# Antibody Fv variants against a Cytobacillus GIY-YIG nuclease family protein

Target sequence: MKPDRKKELKQQYKEMKTYYGVIRIKNESNGKKFIDAVPNVKNRWLTSKMTLNDGRHMNKELQEDWHKYGEDVFSYEVLWRKDKSEINDMKFELQKKRKEWILKEEAYDDKGYHHKPEE

Starting Fv (heavy chain H:, light chain L:, target residues unprefixed, each chain numbered sequentially): VH: QVQLVQSGAEVKKPGSSVKVSCKASGYIFTVPFMNWVRQAPGQGLEYLGIIFAEEDITNYNEKFKGRVTITADKSTSTAYMELSSLRSEDTAVYYCARTDFDIVEIGTGLDVWGQGTMVTVSS VL: DVVMTQSPLSLPVTLGQPASISCRSSQSLVDPNGNTSLYWFQQRPGQSPRRLIYQVSNRASGVPDRFSGSGSGTDFTLKISRVEAEDVGVYYCMQTYRTLPTFGQGTKLEIK

Structure prediction before any mutation:
């Protein structure tokens, strides 16, 4: 492999792993929101759709509505992201951000796909 | 040099299965997505499915769901497509193709293709 | 289920003359971020397909500048400003707005 191609590959890999963040999947027909905090936001909409189409999504209520309404009624947004290079405990950070944004978006009970987090 | 090298031609009987391999080199195998596309003789391109090897996430064309299985072996940088319950209309050239590295969120650009594997199904 | 419709399906062209291939999608290919996921491929006789154009109008690496793409929404065009003998083959448009891509039927370009 030529040196400049190896450098290209390393840069592409770095870009795909640079940002962690919070994503939202929203059912536009009923307004319900799904929030998740993920260690890499790159291609997350595509991988989320692949998971939902395969029937393997961990949120069962979202999985049911995906089947019922079809993918066309759902929208996706990266609500927040940050360079992950400064994070020492990513698991804790993601858990914290997920809870914060579920509460902020009111993505629970009849307005979302989550149960209301304990404060 | 980025390269996708597929397994050799196969002749199969109706009702059997075929498993085609696609060995990747020249890039980090788990970073892009791997796609499978087929082309019956004299016909157009037909999409089969996709795998994200890093997370083992797959998605299949509904026409083939239940008959197609796409897998990957990260240790050998090799993707596989298995098609079961073969019929004569499954006679085609089968291609692997990878996703473009550009920063498009729906990034299935198919920028590099394998050489193709002819699968012939005849009684 | 995004249907991609190409026209013409057969395109005989005189060497050195322009060629134009149309592709129409059954729905808009513009995503919420404003990106349009429309691609063009060339398949020369006996070869694997190769990507010509990504995201409507961007030429892939190594593609001659006589190839250009344009369009928006549902209507797209691939143009070859001056057809050369090596351009013989079948041309496909493809969408990736949905998780699973779909292809047009193909346009066979031949030299008269």
């Amino acid at each position: 492999m030529k040196p400049d191609r190896k450098k290209e590959l390393k840069q592409q890999y770095k870009e795909m792993k640079t940002y962690y963040g919070v994503i939202r999947i929203k059912n536009e027909s009923n307004g319900k929101k799904f929030i998740d905090a993920v260690p890499n936001v790159k291609n997350r909409w595509l991988t989320s759709k692949m998971t939902l189409n395969d029937g393997r999504h961990m949120n069962k209520e979202l999985q049911e509505d995906w089947h019922k309404y079809g993918e066309d009624v759902f929208s996706y947004e990266v609500l927040w992201r940050k360079d992950k290079s400064e994070i020492n405990d990513m698991k804790f950070e993601l858990q914290k951000k997920r809870k914060e944004w579920i509460l902020k978006e009111e993505a629970y009970d009849d307005k979302g796909y989550h149960h209301k987090p304990e404060e | 040099q980025v390269q996708l090298v597929q397994s050799g031609a196969e002749v199969k009987k109706p009702g059997s299965s075929v498993k085609v391999s696609c060995k990747a080199s020249g890039y980090i195998f788990t970073v892009p997505f791997m796609n499978w596309v087929r082309q019956a003789p004299g016909q157009g391109l037909e999409y089969l499915g996709i795998i994200f090897a890093e997370e083992d996430i797959t998605n299949y064309n509904e026409k083939f769901k239940g008959r197609v299985t796409i897998t990957a072996d990260k240790s050998t940088s090799t993707a596989y497509m298995e098609l079961s319950s073969l019929r004569s209309e499954d006679t085609a050239v089968y291609y692997c193709a990878r996703t473009d590295f550009d920063i498009v969120e729906i990034g299935t650009g198919l920028d590099v293709w394998g050489q193709g594997t002819m699968v012939t199904v005849s009684s | 289920d995004v249907v991609m419709t190409q026209s013409p399906l057969s395109l005989p062209v005189t060497l050195g003359q322009p060629a134009s291939i149309s592709c129409r999608s059954s729905q808009s290919l513009v995503d919420p971020n404003g990106n349009t996921s429309l691609y063009w491929f060339q398949q020369r006789p006996g070869q694997s397909p190769r990507r010509l154009i990504y995201q409507v109008s961007n030429r892939a690496s190594g593609v001659p500048d006589r190839f250009s793409g344009s369009g928006s929404g549902t209507d797209f065009t691939l143009k070859i400003s001056r057809v050369e003998a090596e351009d013989v083959g079948v041309y496909y448009c493809m969408q990736t707005y949905r998780t699973l891509p779909t292809f047009g039927q193909g346009t066979k370009l031949e030299i008269k």

All structures and effects on binding here were computed from a model's assessment of the interface, and none was measured.

## Heavy-chain contacts with Met16 and Met50

Trial 1 made H:Val31→Asp, H:Ile57→Val and H:Glu105→Gly in the starting Fv, the first template. H:Val31 had rested against Met16 and H:Ile57 against Met50, while H:Glu105 had only grazed Asn43. Predicted binding was weaker, and the template was kept. The model could not place the variant reliably, so no contacts explained the loss.

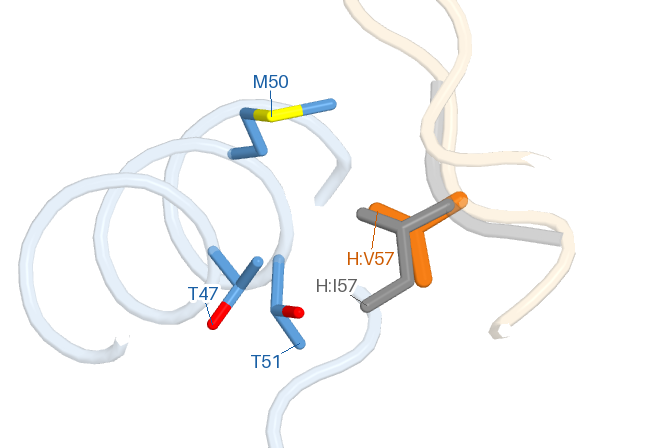
H:Ile57→Val overlaid on the template's pose near Thr47, Met50 and Thr51, with the old side chain gray, the new one orange and target residues blue. These views use one predicted model apiece and draw its polar contacts as dashes; the description keeps to bonds found in a majority of the models.

Trial 2 changed only that Met50 contact, with H:Ile57→Met. The variant was predicted to bind more weakly and was dropped. Its pose was uncertain, but flexible methionine may have supported Met50 less well than branched isoleucine.

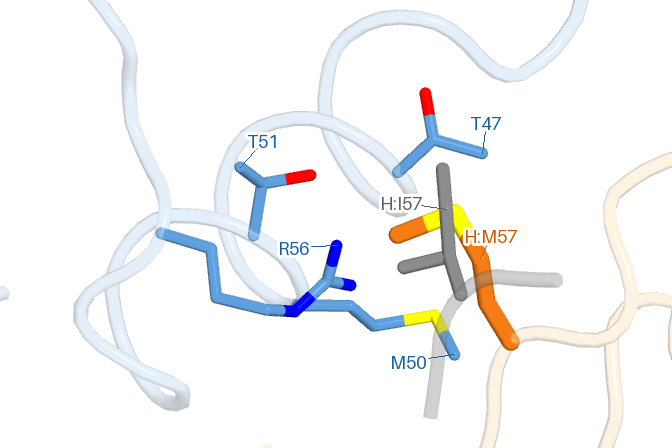
H:Ile57→Met beside Thr47, Met50, Thr51 and Arg56.

Trial 3 tested H:Val31→Asp alone, at the contact with Met16. By the model, this Fv was less likely to bind, and the template stood. No dependable pose emerged, though a charge would plausibly fit poorly against a nonpolar methionine.

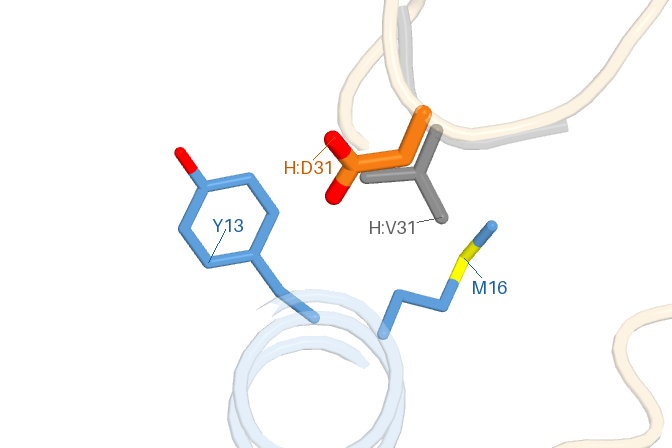
H:Val31→Asp overlaid on the template's pose near Tyr13 and Met16.

## CDR-L3 and CDR-H1

Trial 4 introduced L:Tyr97→Arg in CDR-L3, where the tyrosine had scarcely reached Lys49. Predicted binding was far stronger, and the variant became the template. The arginine lay against Asp72, formed a salt bridge with it and hydrogen-bonded to its backbone. The pose also shifted: H:Asp100 gained a salt bridge to Lys42, and the backbones of H:Val31 and H:Phe101 gained hydrogen bonds to Asn43 and Lys42, respectively. Anchoring the light chain on an acidic residue probably helped seat the heavy chain too.

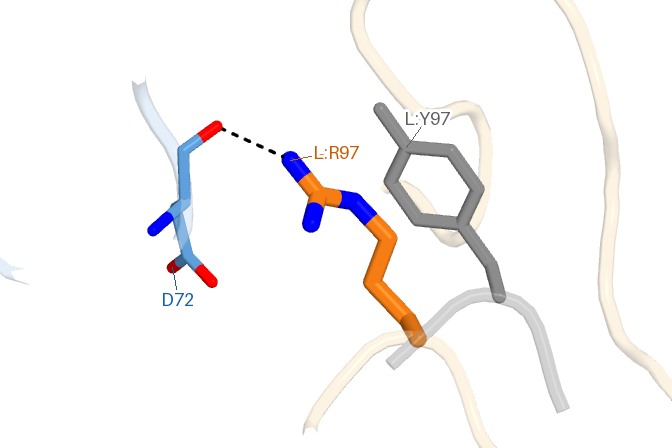
L:Tyr97→Arg beside Asp72.

Trial 5 repeated H:Val31→Asp, with the valine now lying against Lys42 and its backbone bonded to Asn43. The variant was predicted to bind more tightly and was carried forward. Aspartate kept the backbone bond, while H:Phe101 lost its bond to Lys42 and H:Glu105 lost a bond to the Asn43 backbone and its packing against Trp45. These contacts did not explain the gain. The reversal from trial 3 may have reflected more polar surroundings, with Lys42 as a neighbor instead of Met16.

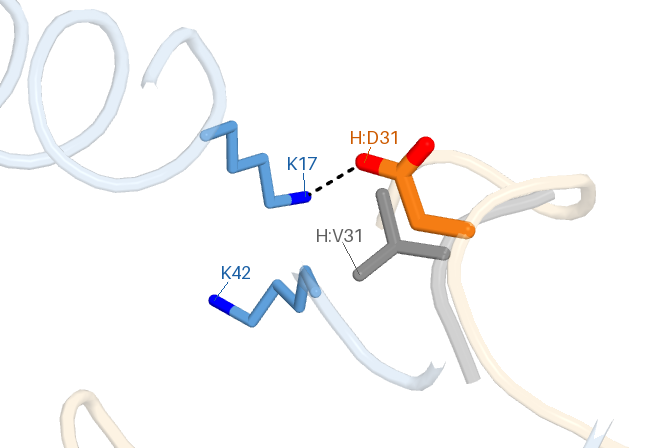
H:Val31→Asp with Lys17 and Lys42.

## Light-chain contacts around Glu71 to Tyr76

Trial 6 combined H:Ile28→Leu, L:Asn33→Gln and L:Thr99→Ile. H:Ile28 had made no lasting contact, whereas L:Asn33 had hydrogen-bonded to the Tyr76 backbone and L:Thr99 to Asn53 and Glu71. Predicted binding was much weaker, so the template remained. The Fv adopted a different pose, with L:Gln33 against Pro3 and L:Ile99 against Gln12, Tyr13 and Met16. Losing the threonine hydroxyl could have destabilized the previous pose, although no mutation was isolated.

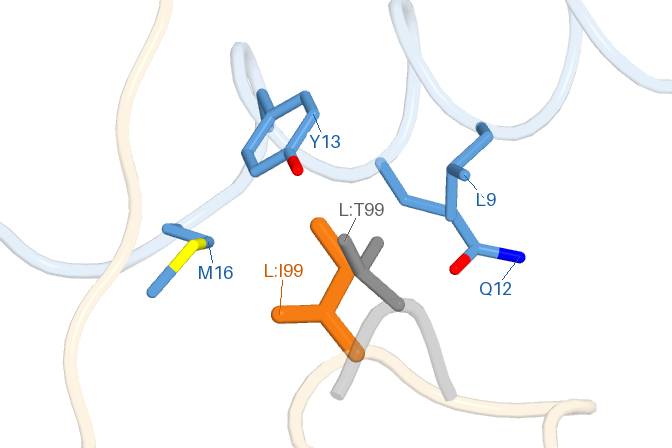
L:Thr99→Ile near Leu9, Gln12, Tyr13 and Met16, with the template overlaid on the variant's pose.

Trial 7 brought together H:Asp102→Ile, L:Pro32→Glu and L:Arg97→Lys. H:Asp102 had lacked a steady partner, L:Pro32 had sat against Glu28 and Ser75, and L:Arg97 had held Asp72. The model rated this variant far less likely to bind, and it was discarded. It had no reliable pose to inspect. Repulsion between the new glutamate and Glu28 was one possible cause.

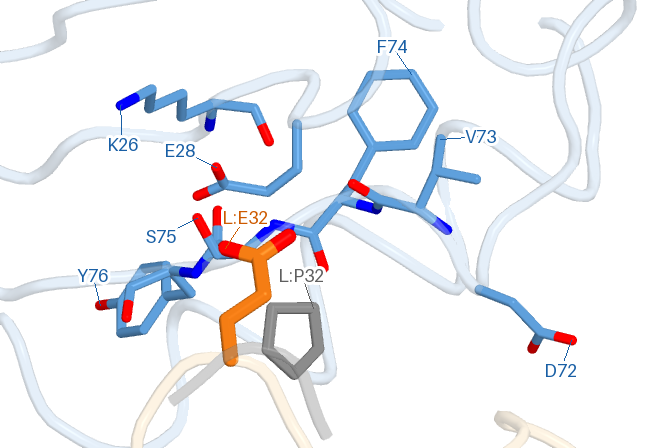
L:Pro32→Glu overlaid on the template's pose near Lys26, Glu28 and Asp72 through Tyr76.

## Heavy-chain loops along Lys42 to Asn53

Trial 8 made H:Glu105→Gly alone, removing a CDR-H3 side chain that had brushed Asn43. Predicted binding was essentially unchanged, and the mutation was not kept. Glycine only skimmed Lys42, suggesting that neither residue contributed much.

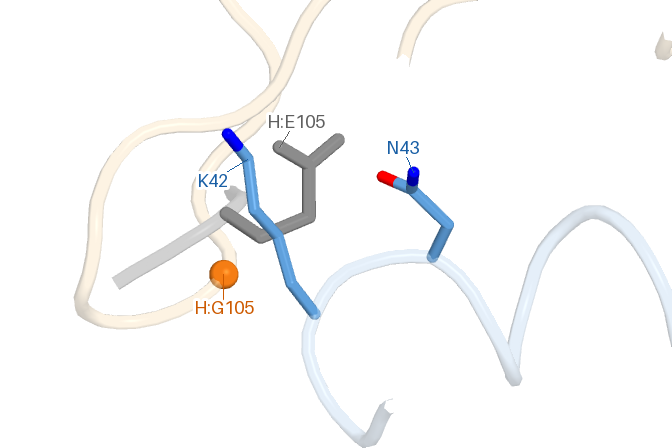
H:Glu105→Gly near Lys42 and Asn43.

Trial 9 combined H:Phe101→Gln, H:Glu105→Gly and H:Gly107→Ser. The phenylalanine had leaned on Asn43, the glutamate had hardly touched it, and H:Gly107 had made no stable contact. Predicted binding was stronger, making this the new template. H:Gln101 nestled against Asn43 and Leu46, hydrogen-bonding through its own backbone to Asn43 and through its side chain to the Leu46 backbone. H:Ile103 gained contact with Lys42, while H:Gly105 only grazed Trp45 and Tyr76 and H:Ser107 stayed unengaged. Glutamine's polar contacts were the likeliest cause, but the trial did not separate the mutations.

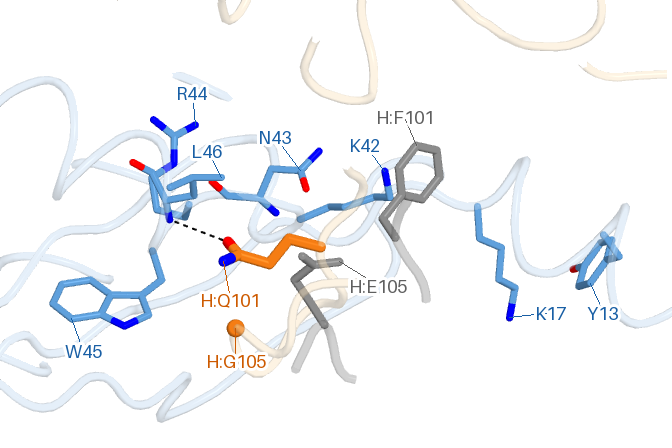
H:Phe101→Gln and H:Glu105→Gly with Tyr13, Lys17 and Lys42 through Leu46.

Trial 10 tried H:Asp31→Asn, H:Glu55→Gln and L:Gln27→Asn. The H:Asp31 backbone had bonded to Asn43, H:Glu55 had formed a salt bridge with Arg44, and L:Gln27 had hydrogen-bonded to Asp72. The variant was predicted to bind about as well, and the template stayed. H:Asn31 kept the backbone bond and added hydrogen bonds to Lys42 and Asn43, and the H:Gln101 backbone bonded to Lys42. H:Gln55 and L:Asn27 lost their partners, so gains and losses may have canceled.

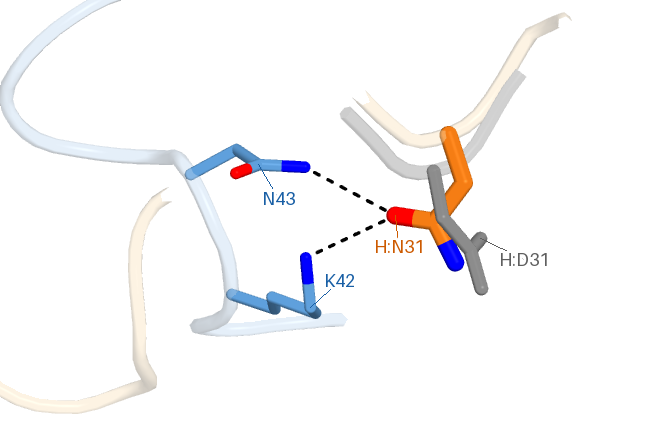
H:Asp31→Asn beside Lys42 and Asn43.

In trial 11, H:Gln101→Tyr replaced the residue bonded to Asn43 and Leu46. Predicted binding weakened, and glutamine was retained. Tyrosine touched Leu46 without those hydrogen bonds. H:Asp31 lost its bond to Asn43, H:Ile103 traded Lys42 for Tyr19, and H:Phe52 picked up Asn43. The ring was probably too bulky for this polar network.

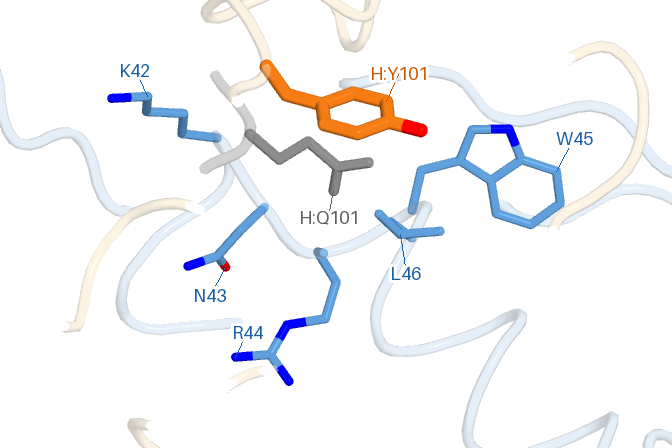
H:Gln101→Tyr alongside Lys42 through Leu46.

Trial 12 made H:Ile50→Tyr, H:Asn59→Trp and L:Asn33→Ser. Both CDR-H2 residues had pressed against Met50, with H:Asn59 also bonded to its backbone and to Asn53, while L:Asn33 had bonded to the Tyr76 backbone. The Fv was predicted to bind far more weakly and was set aside. H:Tyr50 still touched Met50 and L:Ser33 kept the Tyr76 bond, but H:Trp59 found no steady partner. Contacts rearranged elsewhere, with H:Asp31 and H:Phe33 letting go of Asn43. Crowding around Met50 and the loss of the H:Asn59 bonds were plausible causes.

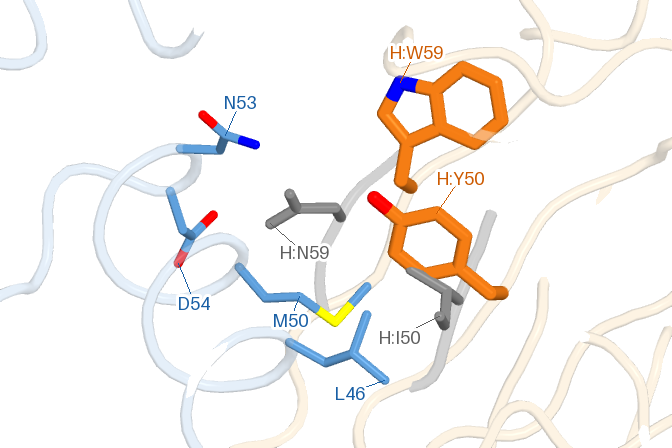
H:Asn59→Trp and H:Ile50→Tyr near Leu46, Met50, Asn53 and Asp54.

Trial 13 put H:Gln101→Asp at the contact with Asn43 and Leu46. Predicted binding held level, and the template was unchanged. Aspartate reproduced glutamine's contacts and added a backbone-to-backbone bond with Asn43, which H:Phe52 now touched as well. A shorter, charged side chain apparently served the same role.

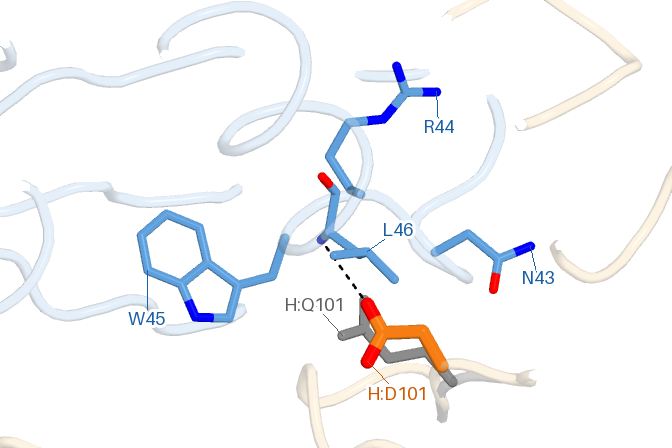
H:Gln101→Asp alongside Asn43 through Leu46.

## CDR-H3 and the surrounding loops

Trial 14 combined H:Glu55→Trp, H:Val104→Trp and L:Arg97→Lys. H:Glu55 and L:Arg97 had formed salt bridges with Arg44 and Asp72, respectively, and H:Val104 had just reached Tyr76. By the model, binding was about as likely as before, and the mutations were not adopted. H:Trp55 lay against Arg44 and Thr47, H:Trp104 brushed Tyr76, Val78 and Arg81, and L:Lys97 made only glancing contact with Lys49, Glu71 and Asp72. New packing may have offset the looser hold on Asp72.

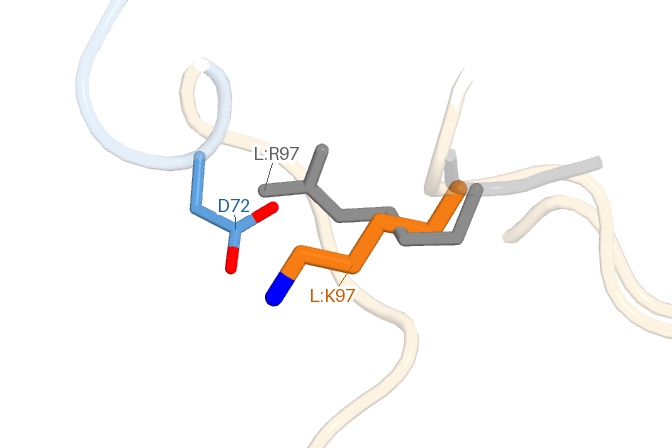
L:Arg97→Lys beside Asp72.

Trial 15 shortened the side chain spanning Asn43 and Leu46, with H:Gln101→Ser. The prediction showed no real change in binding, so glutamine stayed. Serine gave up Leu46 but bonded to Asn43 through both backbone and hydroxyl. Hydrogen bonding to Asn43 thus seemed to matter more than reaching Leu46.

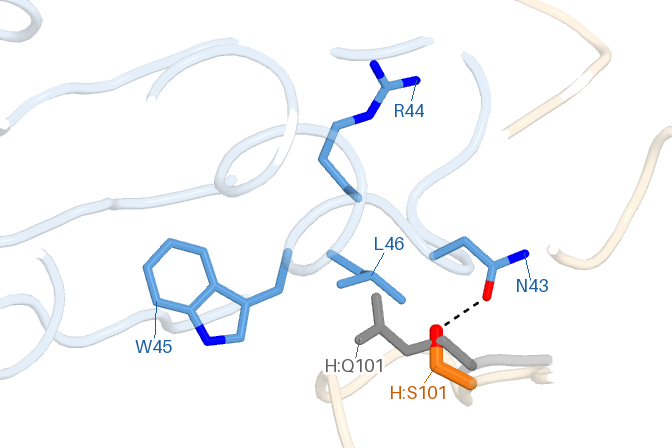
H:Gln101→Ser alongside Asn43 through Leu46.

Trial 16 introduced H:Ile103→Pro, L:Pro32→Arg and L:Asn33→Gly. H:Ile103 had contacted Val41, Lys42 and Arg81, L:Pro32 had met Glu28 and Ser75, and L:Asn33 had bonded to the Tyr76 backbone. Predicted binding was far weaker, and the template was kept. L:Arg32 held proline's contacts and reached Val73 and the Asp72 backbone, but H:Pro103 only grazed Arg81 and L:Gly33 disengaged. H:Asn59 lost its bond to Asn53, and H:Gln101 its bonds to Asn43 and Leu46. The proline and glycine changes may have reshaped the loops, though their separate effects were unknown.

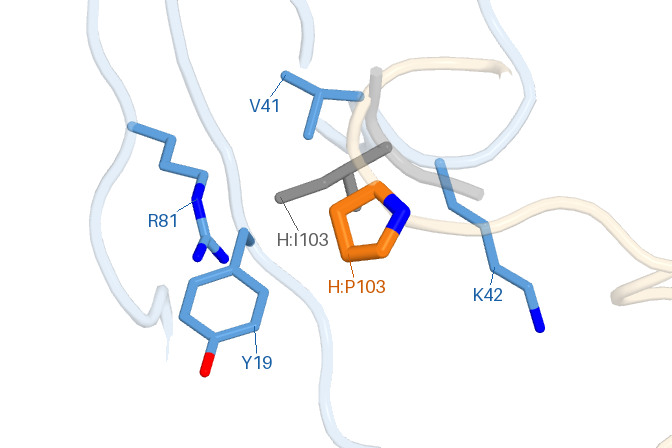
H:Ile103→Pro with Tyr19, Val41, Lys42 and Arg81.

## The whole interface

The best design was the trial 9 template, predicted to bind far more tightly than the start. It carried L:Tyr97→Arg, H:Val31→Asp, H:Phe101→Gln, H:Glu105→Gly and H:Gly107→Ser.

Its sequence: VH: QVQLVQSGAEVKKPGSSVKVSCKASGYIFTDPFMNWVRQAPGQGLEYLGIIFAEEDITNYNEKFKGRVTITADKSTSTAYMELSSLRSEDTAVYYCARTDQDIVGISTGLDVWGQGTMVTVSS VL: DVVMTQSPLSLPVTLGQPASISCRSSQSLVDPNGNTSLYWFQQRPGQSPRRLIYQVSNRASGVPDRFSGSGSGTDFTLKISRVEAEDVGVYYCMQTRRTLPTFGQGTKLEIK

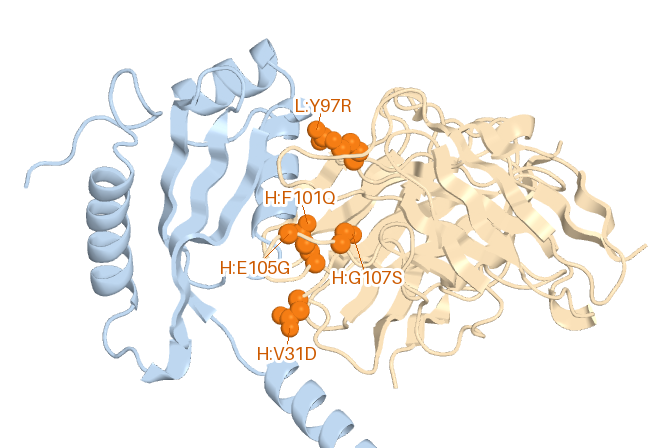
The final complex, with the target pale blue, the Fv pale orange and side chains that differ from the start as orange spheres.

On the light chain, the predictions favored positive charge facing Asp72, supplied by L:Arg97 alongside L:Arg98. Lysine at L:97 was tolerated in one combination but made only marginal contact. The favored pose also used L:Thr99 and L:Asn33 for hydrogen bonds and L:Pro32 for packing, and combinations that altered these fared much worse.

On the heavy chain, the predictions favored nonpolar packing around Met50 and Thr47 from H:Phe33, H:Ile50, H:Phe52 and H:Ile57, edged by hydrogen bonds from H:Asn59. Lys42 and Asn43 suited mostly polar partners: H:Asp100, aspartate or perhaps asparagine at H:31 once L:Arg97 was present, and glutamine, aspartate or serine at H:101, with H:Ile103 packing alongside. H:105 mattered little. The predictions argued against tyrosine at H:101 and methionine at H:57 (tested only in the starting Fv), and, on evidence from combinations alone, against large aromatics at H:50 and H:59 and proline at H:103.